# Shaping a nanobody against an IcmF C-terminal domain

The starting design is a 122-residue nanobody that lies across a face of strands and neighbouring loops on its target, the type VI secretion system IcmF C-terminal domain-containing protein from Arenimonas sp. SCN 70-307. Every structure and binding outcome here is a computer prediction, not a measurement.

Target sequence: MLAEAKRIASAFPGTEQASKAARVIPAIQAKVDAFAEIQAQEASARKWTYASSKDELTGKQGYTAWLQSENQIELKFPYQGPQRAQLTIRESPQYGFDVMFSIQRGQLLCSSYDGCSVQVRIDEAPPRRWRAMPPSDHSNETLFLGNERELYRSIRGAKEVRIQAEIYQAGAPTFIFDVSGFEESKFKPKS

Starting nanobody: QVQLQESGGGLVQAGGSLRLSCAASGNTFDIYAMGWYRQAPGKEREFVASIRGFVWTDYADSVKGRFTISRDNAKNTVYLQMNSLKPEDTAVYYCAVKLYLGRSRAYYEDYWGQGTQVTVSS

Co-folded model of the target and the binder:
Amino acid sequence: MLAEAKRIASAFPGTEQASKAARVIPAIQAKVDAFAEIQAQEASARKWTYASSKDELTGKQGYTAWLQSENQIELKFPYQGPQRAQLTIRESPQYGFDVMFSIQRGQLLCSSYDGCSVQVRIDEAPPRRWRAMPPSDHSNETLFLGNERELYRSIRGAKEVRIQAEIYQAGAPTFIFDVSGFEESKFKPKS
Amino acid sequence: QVQLQESGGGLVQAGGSLRLSCAASGNTFDIYAMGWYRQAPGKEREFVASIRGFVWTDYADSVKGRFTISRDNAKNTVYLQMNSLKPEDTAVYYCAVKLYLGRSRAYYEDYWGQGTQVTVSS
Repeated sequence: MLAEAKRIASAFPGTEQASKAARVIPAIQAKVDAFAEIQAQEASARKWTYASSKDELTGKQGYTAWLQSENQIELKFPYQGPQRAQLTIRESPQYGFDVMFSIQRGQLLCSSYDGCSVQVRIDEAPPRRWRAMPPSDHSNETLFLGNERELYRSIRGAKEVRIQAEIYQAGAPTFIFDVSGFEESKFKPKS
Repeated sequence: QVQLQESGGGLVQAGGSLRLSCAASGNTFDIYAMGWYRQAPGKEREFVASIRGFVWTDYADSVKGRFTISRDNAKNTVYLQMNSLKPEDTAVYYCAVKLYLGRSRAYYEDYWGQGTQVTVSS
């Protein structure tokens, strides 16, 4: 569409077709630019992103690092549409250290009382079971992974992490995270 | 406690654009979601857009393709880029933040800004 309009406008100057093509180019270009920005934002979300903040009262720093999975899944009604999972590492001065696994839409199967386990594969090592708990508000889109500091240390030095978790009416899909390039200067939890 | 400061509202002609900003300060470590709601005169407050988990955006059907929500994590600021504005977009726009406290505390807390007026003339 855009390339065709540009060709017509430049190849046949002074024609009615060239004038019509030139008039639509700005709107088509804006749509092309918007799509390219969305694609770049999605690619950036599959790399580590960092945030930090200082508690104004105590002066203590908090840190968060997160990324989305390389792969997408699709779930059945009412959770349709492609989605990626997210891996988040958080050091809250008030609430502690957490490693969280989240999906955008769906129901992660995890007992609020007994918890659950997920399979985690780090690089080429064999997968291990990791204990997990859902949030205390009983929401179904996030799991808090146990042994969180051990898991963080393993992730920090790795290139790839795979997490397999059970999802209501969807079996146990696997999510693949490119965890390479972790920037320790931007995430400094207390040991 | 989270404090929210909206800016960027105003008067604009139909077809125009505005960019709203909402800066969060205070206890911002645990922000799960930031978003925008609006309320036109004589109507109930309605959802416009949100960004949660830092990356997952949702939009009301009436604004899809025209509005874009984004977040600056370094400034704890959420933006709403509003393009192709229509007179029916006229409303007070409210910023909202939801803190997600997780396993160490059992609840969410919602925080609201004071609102910023957007008026779209024909």

Residues are numbered sequentially along each chain, not by an antibody scheme.

In CDR1, Phe29 rests against target residues 53 to 55, Gly62 and Pro93, while Asp30 forms a salt bridge with target Arg90. In CDR2, Phe54 lies on target Thr64 and Trp66, and Trp56 covers target Gln86 and residues 102 to 104. CDR3 reaches target Arg90, Tyr95, Pro135 and Phe144, and its Arg103 pairs with target Asp98 and Glu148.

All mutations are in the nanobody. Each mutant is compared with its parent, the best design up to that point.

## Mutant 1

What happens with Tyr100 to Asp and Leu101 to Glu?

The mutant is a poorer predicted binder, and the parent stays. Asp100 keeps the backbone hydrogen bond to target Arg90 and adds a salt bridge to it, but loses the tyrosine's packing on target Pro135. Glu101 lies on target Tyr95 as leucine did. The new charge pair may not repay the cost of putting two acids where larger or greasier groups sat.

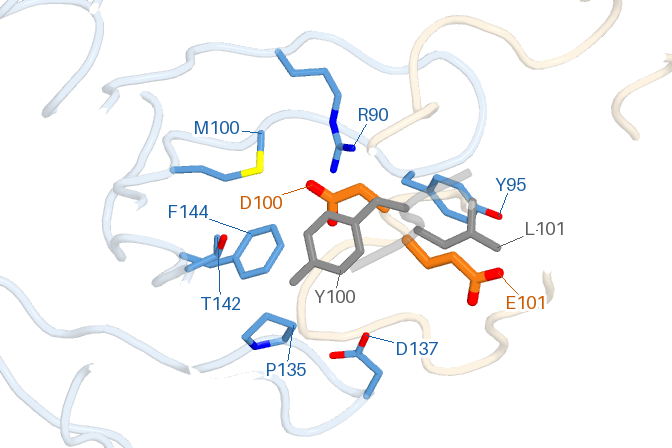
Tyr100 to Asp and Leu101 to Glu near target Arg90, Tyr95 and Pro135, with old side chains gray, new ones orange and target residues blue. In every panel, a dashed line is a polar contact in that particular model; some don't hold up in repeat predictions, and the text doesn't count them.

## Mutant 2

How does Gly53 to Leu fare?

Predicted affinity is higher, and this mutant becomes the parent. Both residues hydrogen bond through the backbone to target Gln86; elsewhere, the backbone of nanobody Phe29 gains a bond to target Ser53. Leucine makes no steady side-chain contact, so the contacts explain little. It may steady CDR2, being less flexible than glycine.

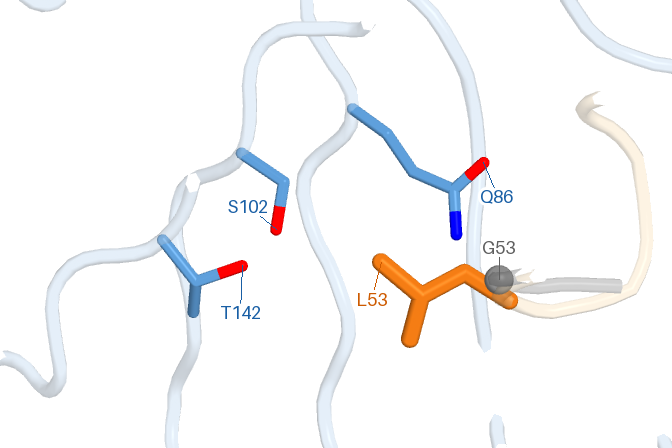
Gly53 to Leu, with target Gln86, Ser102 and Thr142.

## Mutant 3

What is the effect of Leu53 to Ile, Leu99 to Gln and Arg103 to Gly?

This combination scores below the parent and is dropped. Ile53 keeps the backbone bond to target Gln86 and also packs against it, while position 99 has no steady contact in either form. Gly103 gives up salt bridges to target Asp98 and Glu148 and packing on target Phe144. Nanobody Phe29 also loses its backbone bond. The missing arginine is conspicuous, but these three mutations cannot be judged separately.

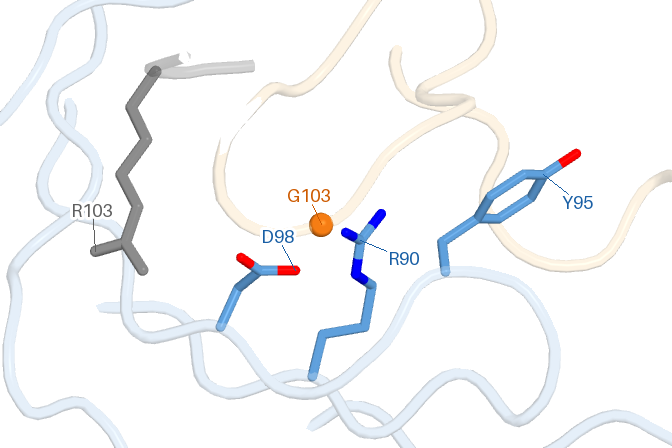
Arg103 to Gly near target Arg90, Tyr95 and Asp98, with the old binder laid onto the new pose.

## Mutant 4

What follows from Phe54 to Thr with Arg103 to Asn?

A much weaker binder is expected, so the parent remains. Phe54 spans target Thr64 and Trp66, whereas the smaller threonine reaches only Trp66. Asn103 merely grazes target Tyr95 and Asp98, without the arginine's salt bridges. The backbone bonds from nanobody residues 29 and 53 vanish too, suggesting that the fit loosens across all three loops.

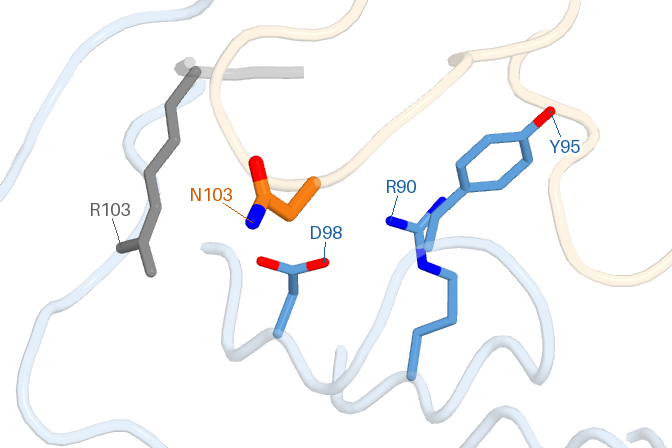
Arg103 to Asn near target Arg90, Tyr95 and Asp98, with the old binder overlaid on the new pose.

## Mutant 5

How do Tyr100 to Leu, Ala106 to Gly and Tyr107 to Arg act together?

The set is predicted to be advantageous and is carried forward. In the parent, Tyr100 only brushes the target. Leu100 packs on target Pro135 and Phe144, a natural match for a hydrophobic side chain, and its backbone bonds to target Arg90. Gly106 hydrogen bonds to target Ser136, which alanine hardly reached, while Arg107 adds only a glancing contact there. Nanobody Arg52 also gains a salt bridge to target Glu141. CDR3 seems better seated, though no single mutation can take the credit.

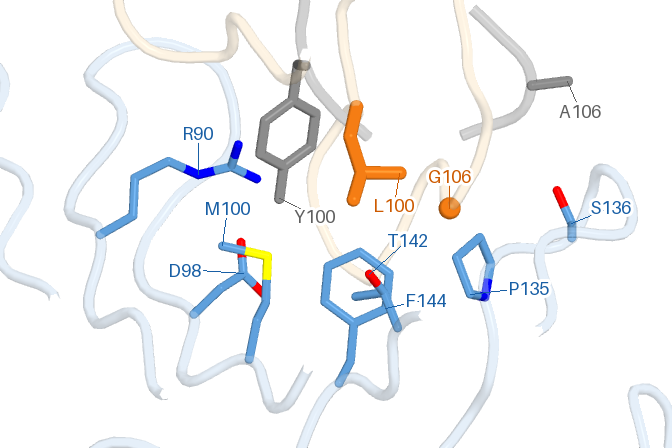
Tyr100 to Leu and Ala106 to Gly, with target Arg90, Pro135, Ser136 and Phe144.

## Mutant 6

What comes of Leu53 to Thr and Tyr108 to Lys?

Predicted affinity is lower, and neither is kept. Thr53 adds a second hydrogen bond to target Gln86. Tyr108, however, lies across target Pro135, Asp137 and Ser139 and bonds to Ser139, whereas lysine finds no steady contact, even with an aspartate in that patch. Losing the broad aromatic surface plausibly outweighs the extra bond.

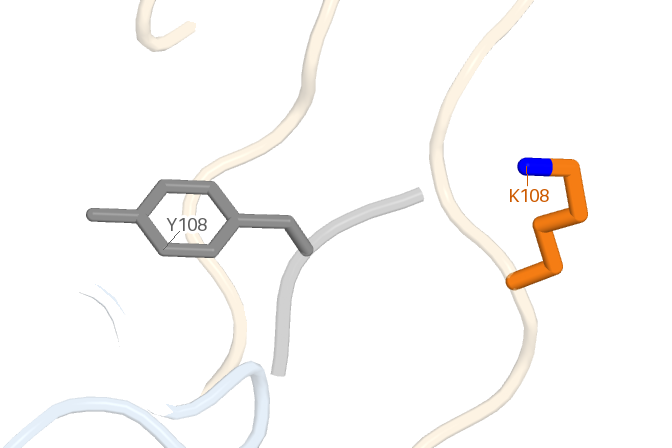
Tyr108 to Lys, with the old binder laid onto the new pose and no target residue close enough to draw.

## Mutant 7

Does Gly106 to Ala, which restores the starting residue, make a difference?

The mutation is predicted to be tolerated, with about the same result, and the parent keeps glycine. Alanine makes the same backbone hydrogen bonds to target Ser136. Those bonds therefore do not need glycine, and the gain in mutant 5 probably owes more to positions 100 and 107.

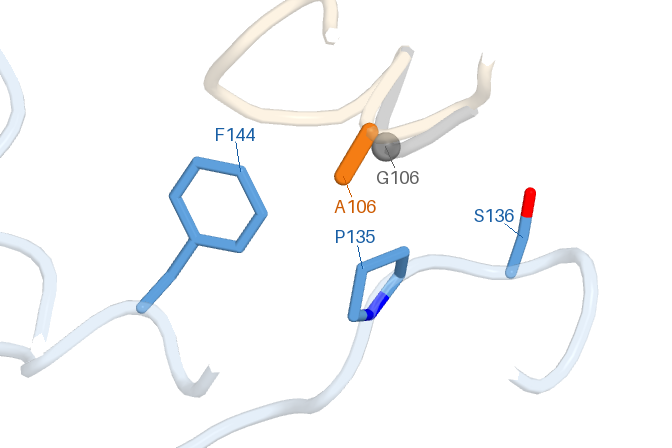
Gly106 to Ala beside target Pro135, Ser136 and Phe144.

## Mutant 8

What does Arg107 to Asn do?

It gives a poorer predicted binder, so arginine stays. Asn107 gains a backbone bond to target Ser136, which arginine only skims, and nanobody Asn27 gains a bond to target Gln94. Meanwhile, Asp30 stops packing on target Arg90, and Arg103 loses a backbone bond to target Asp98. The contacts at 107 do not explain the decline; arginine may help indirectly, through loop shape or its charge near target Asp137.

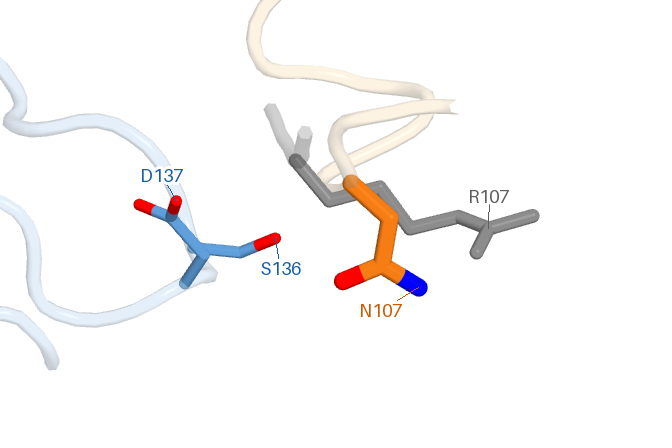
Arg107 to Asn beside target Ser136 and Asp137.

## Mutant 9

What is the result of Arg52 to Tyr, Leu100 to Phe and Arg105 to Gly?

The mutant scores far below the parent and is discarded. Tyr52 loses both the salt bridge to target Glu141 and the hydrogen bond to the backbone of target Gln104. Phe100 holds target Arg90 and Phe144 but leaves Pro135, and Gly105 gives up packing on target Tyr95. Nanobody Gly106 also loses its bond to the Ser136 backbone of the target. With every mutated site shedding contacts, the cost may well be shared.

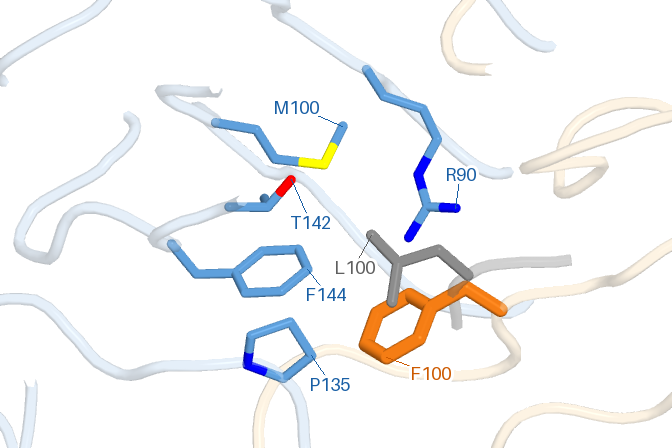
Leu100 to Phe among target Arg90, Pro135, Thr142 and Phe144.

## Mutant 10

How does the design respond to Arg52 to Lys and Arg103 to Pro?

It is expected to be a weaker binder, and the parent stands. Lys52, still positive, preserves the links to target Gln104 and Glu141. Pro103 retains packing on target Phe144 but loses the salt bridge to target Glu148 and the backbone bond to target Asp98. Proline lacks an amide hydrogen and restricts the backbone, making it the likelier cause.

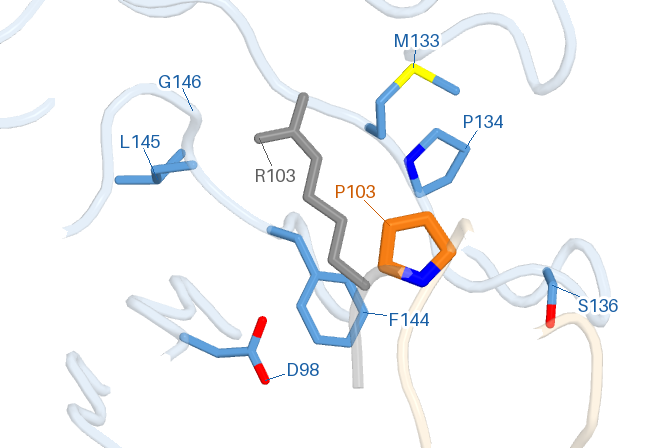
Arg103 to Pro near target Asp98, Met133 and Phe144.

## Mutant 11

Where do Asn27 to Val, Val55 to Glu and Gly106 to Thr lead?

Together they are predicted to be severely damaging and are not retained. In the parent, Asn27 sits lightly against target Gln94 and Tyr95, Val55 grazes target Trp66, Gln68 and Gln86, and Gly106 bonds to target Ser136. The mutant has no reliable modelled pose, so its contacts cannot be read. A charge at 55 or a branched side chain at 106 could be responsible.

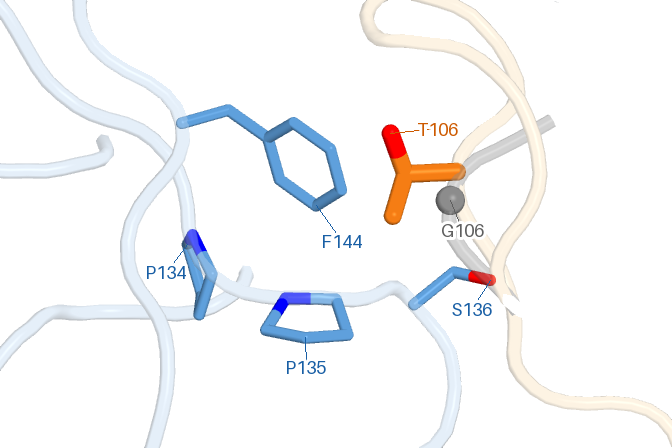
Gly106 to Thr, with target Pro134, Pro135, Ser136 and Phe144.

## Mutant 12

What happens with Phe29 to Ser and Arg103 to Gly?

This is a better predicted binder and becomes the parent. Ser29 gives up most of the phenylalanine's packing, keeping target Gly62 and adding a backbone bond to target Ser53. Gly103 loses the arginine's contacts with target Glu148 and Phe144 and only brushes target Tyr95 and Asp98. The contacts alone would not suggest a gain; smaller residues may let the loops settle. Gly103 also appeared in mutant 3, so its effect may depend on the accompanying mutations.

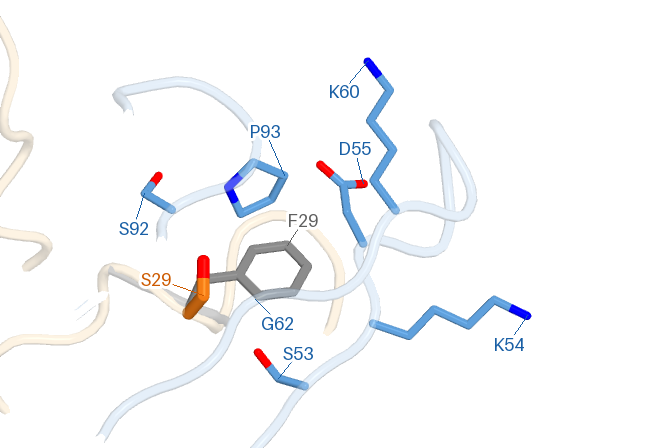
Phe29 to Ser near target Ser53, Lys54, Asp55, Gly62 and Pro93.

## Mutant 13

How do Thr28 to Tyr, Gly102 to Ile and Gly106 to Tyr fare?

Predicted affinity is far lower, leaving the parent in place. Tyr28 trades a hydrogen bond to target Ser53 for packing. Ile102 presses on target Arg90 and residues 95 to 98, where glycine had only slight contact. Tyr106 reaches target Met133 but loses the bond to the backbone of target Ser136. Nanobody Ser29 loses its backbone bond, and Leu100 leaves target Pro135 and Thr142. The added bulk seems to displace useful contacts.

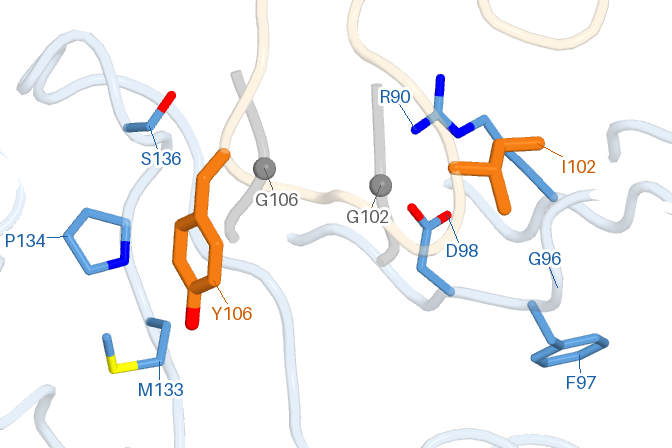
Gly102 to Ile and Gly106 to Tyr, with target Arg90, Asp98, Met133 and Ser136.

## Mutant 14

What is the effect of Gly26 to Asn, Val55 to Leu and Leu100 to Val?

The mutant scores about level with the parent, which is retained. Asn26 has no steady contact, and Leu55 packs on target Trp66 and Gln68, which valine only grazed. Val100 keeps the backbone bond and target Phe144, exchanging target Pro135 and Thr142 for packing on Arg90 and Met100. Nanobody Asn27 takes over bonding to target Ser53 from residues 28 and 29, while Asp30 loses its salt bridge. Gains and losses appear to balance.

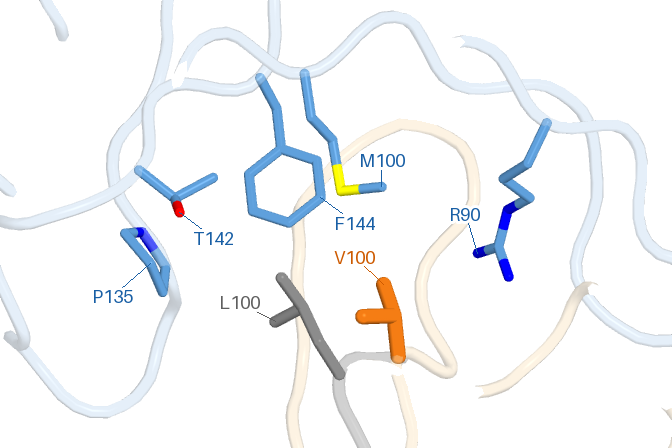
Leu100 to Val among target Arg90, Met100, Pro135 and Phe144.

## Mutant 15

What comes of Thr28 to Asp, Val55 to Asn and Arg107 to Ser?

The result is a far poorer predicted binder, and it is set aside. In the parent, Thr28 bonds to target Ser53, while Val55 and Arg107 touch the target only lightly. No trustworthy pose emerges for the mutant. As in mutant 11, position 55 turns polar, hinting at a hydrophobic preference beside target Trp66, though neither mutant isolates it.

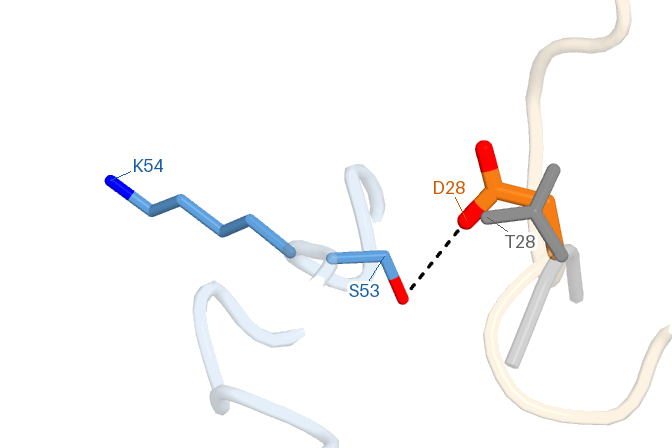
Thr28 to Asp beside target Ser53 and Lys54.

## Mutant 16

How do Gly26 to Tyr, Leu53 to His and Leu101 to Tyr play out?

The mutant is expected to bind much more weakly and is dropped. Tyr26 bonds to target Gln94 and packs on it and Tyr95. His53 adds hydrogen bonds to target Ser102 and Thr142, and Tyr101 adds bonds to target Tyr95 and Ser136. Yet Asp30 loses its salt bridge to target Arg90, and Ser29 and Arg105 lose their bonds to target Ser53 and Ser112. The new contacts may come at the price of a poorer overall fit.

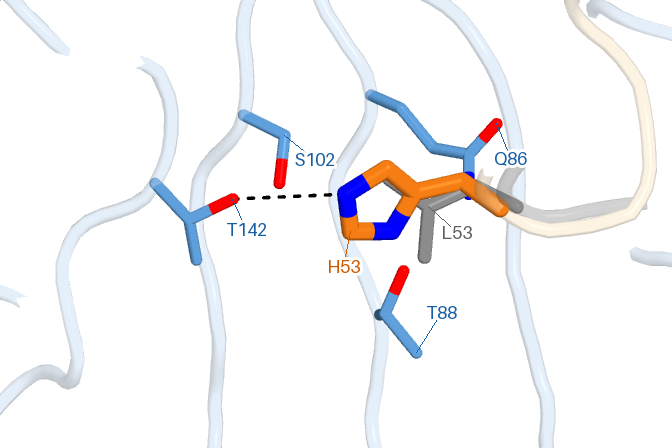
Leu53 to His, with target Gln86, Thr88, Ser102 and Thr142.

## Mutant 17

What follows from Asp30 to Glu, Thr57 to Ala and Leu100 to Ile?

The combination scores below the parent, which stays. The longer Glu30 still bonds to target Ser92 but loses the salt bridge to target Arg90. Ala57 gives up a faint contact with target Gln104. Ile100 keeps target Arg90 and Phe144 but leaves Pro135 and Thr142. Nanobody Ser104 gains packing, while Arg52, Arg105 and Gly106 each lose a polar link. Even conservative swaps appear able to shift the wider interface.

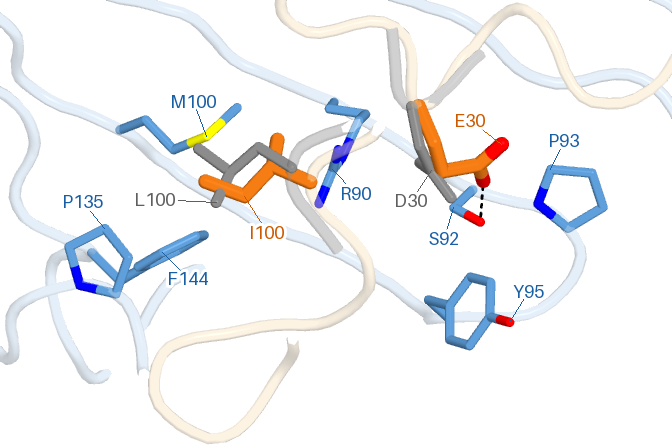
Leu100 to Ile and Asp30 to Glu, with target Arg90, Ser92, Pro135 and Phe144.

## The best design

Mutant 12 is the best overall, a far better predicted binder than the start, with a confidently modelled interface. It carries Phe29 to Ser, Gly53 to Leu, Tyr100 to Leu, Arg103 to Gly, Ala106 to Gly and Tyr107 to Arg.

Final nanobody: QVQLQESGGGLVQAGGSLRLSCAASGNTSDIYAMGWYRQAPGKEREFVASIRLFVWTDYADSVKGRFTISRDNAKNTVYLQMNSLKPEDTAVYYCAVKLLLGGSRGRYEDYWGQGTQVTVSS

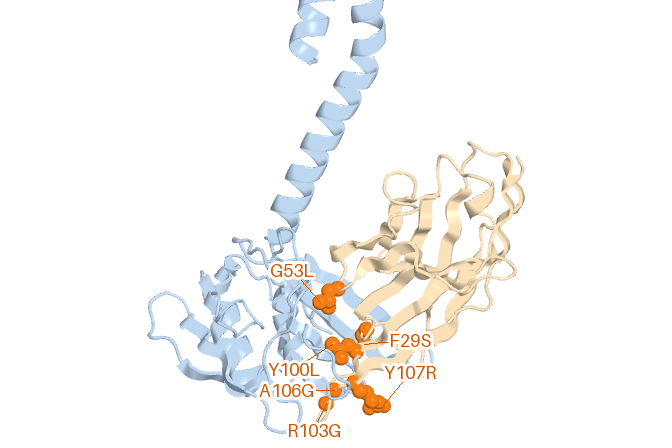
The whole final complex, with the target pale blue, the binder pale orange and side chains that differ from the start as orange spheres.

## What this target wants

In CDR1, the predictions favor small polar residues at 28 and 29 against target Ser53, and Asp30 between target Arg90 and Ser92. In CDR2, they favor a positive residue at 52 for target Glu141, leucine at 53, and the aromatics Phe54 and Trp56 over target Trp66 and Gln86, respectively.

In CDR3, they favor an aliphatic residue at 100, with leucine spanning target Pro135, Thr142 and Phe144, along with Leu101 on target Tyr95 and Tyr108 over target Pro135, Asp137 and Ser139. Glycine or alanine at 106 suits the backbone pairing with target Ser136. Arginine is preferred to asparagine at 107, while Arg103 can be spared, at least alongside Ser29.

The predictions argue against acids at 100 and 101, proline at 103, polar residues at 55, and bulk at 102 and 106, although these warnings all come from combined mutations. Above all, they favor preserving the fit of the three loops together over adding contacts at any one site.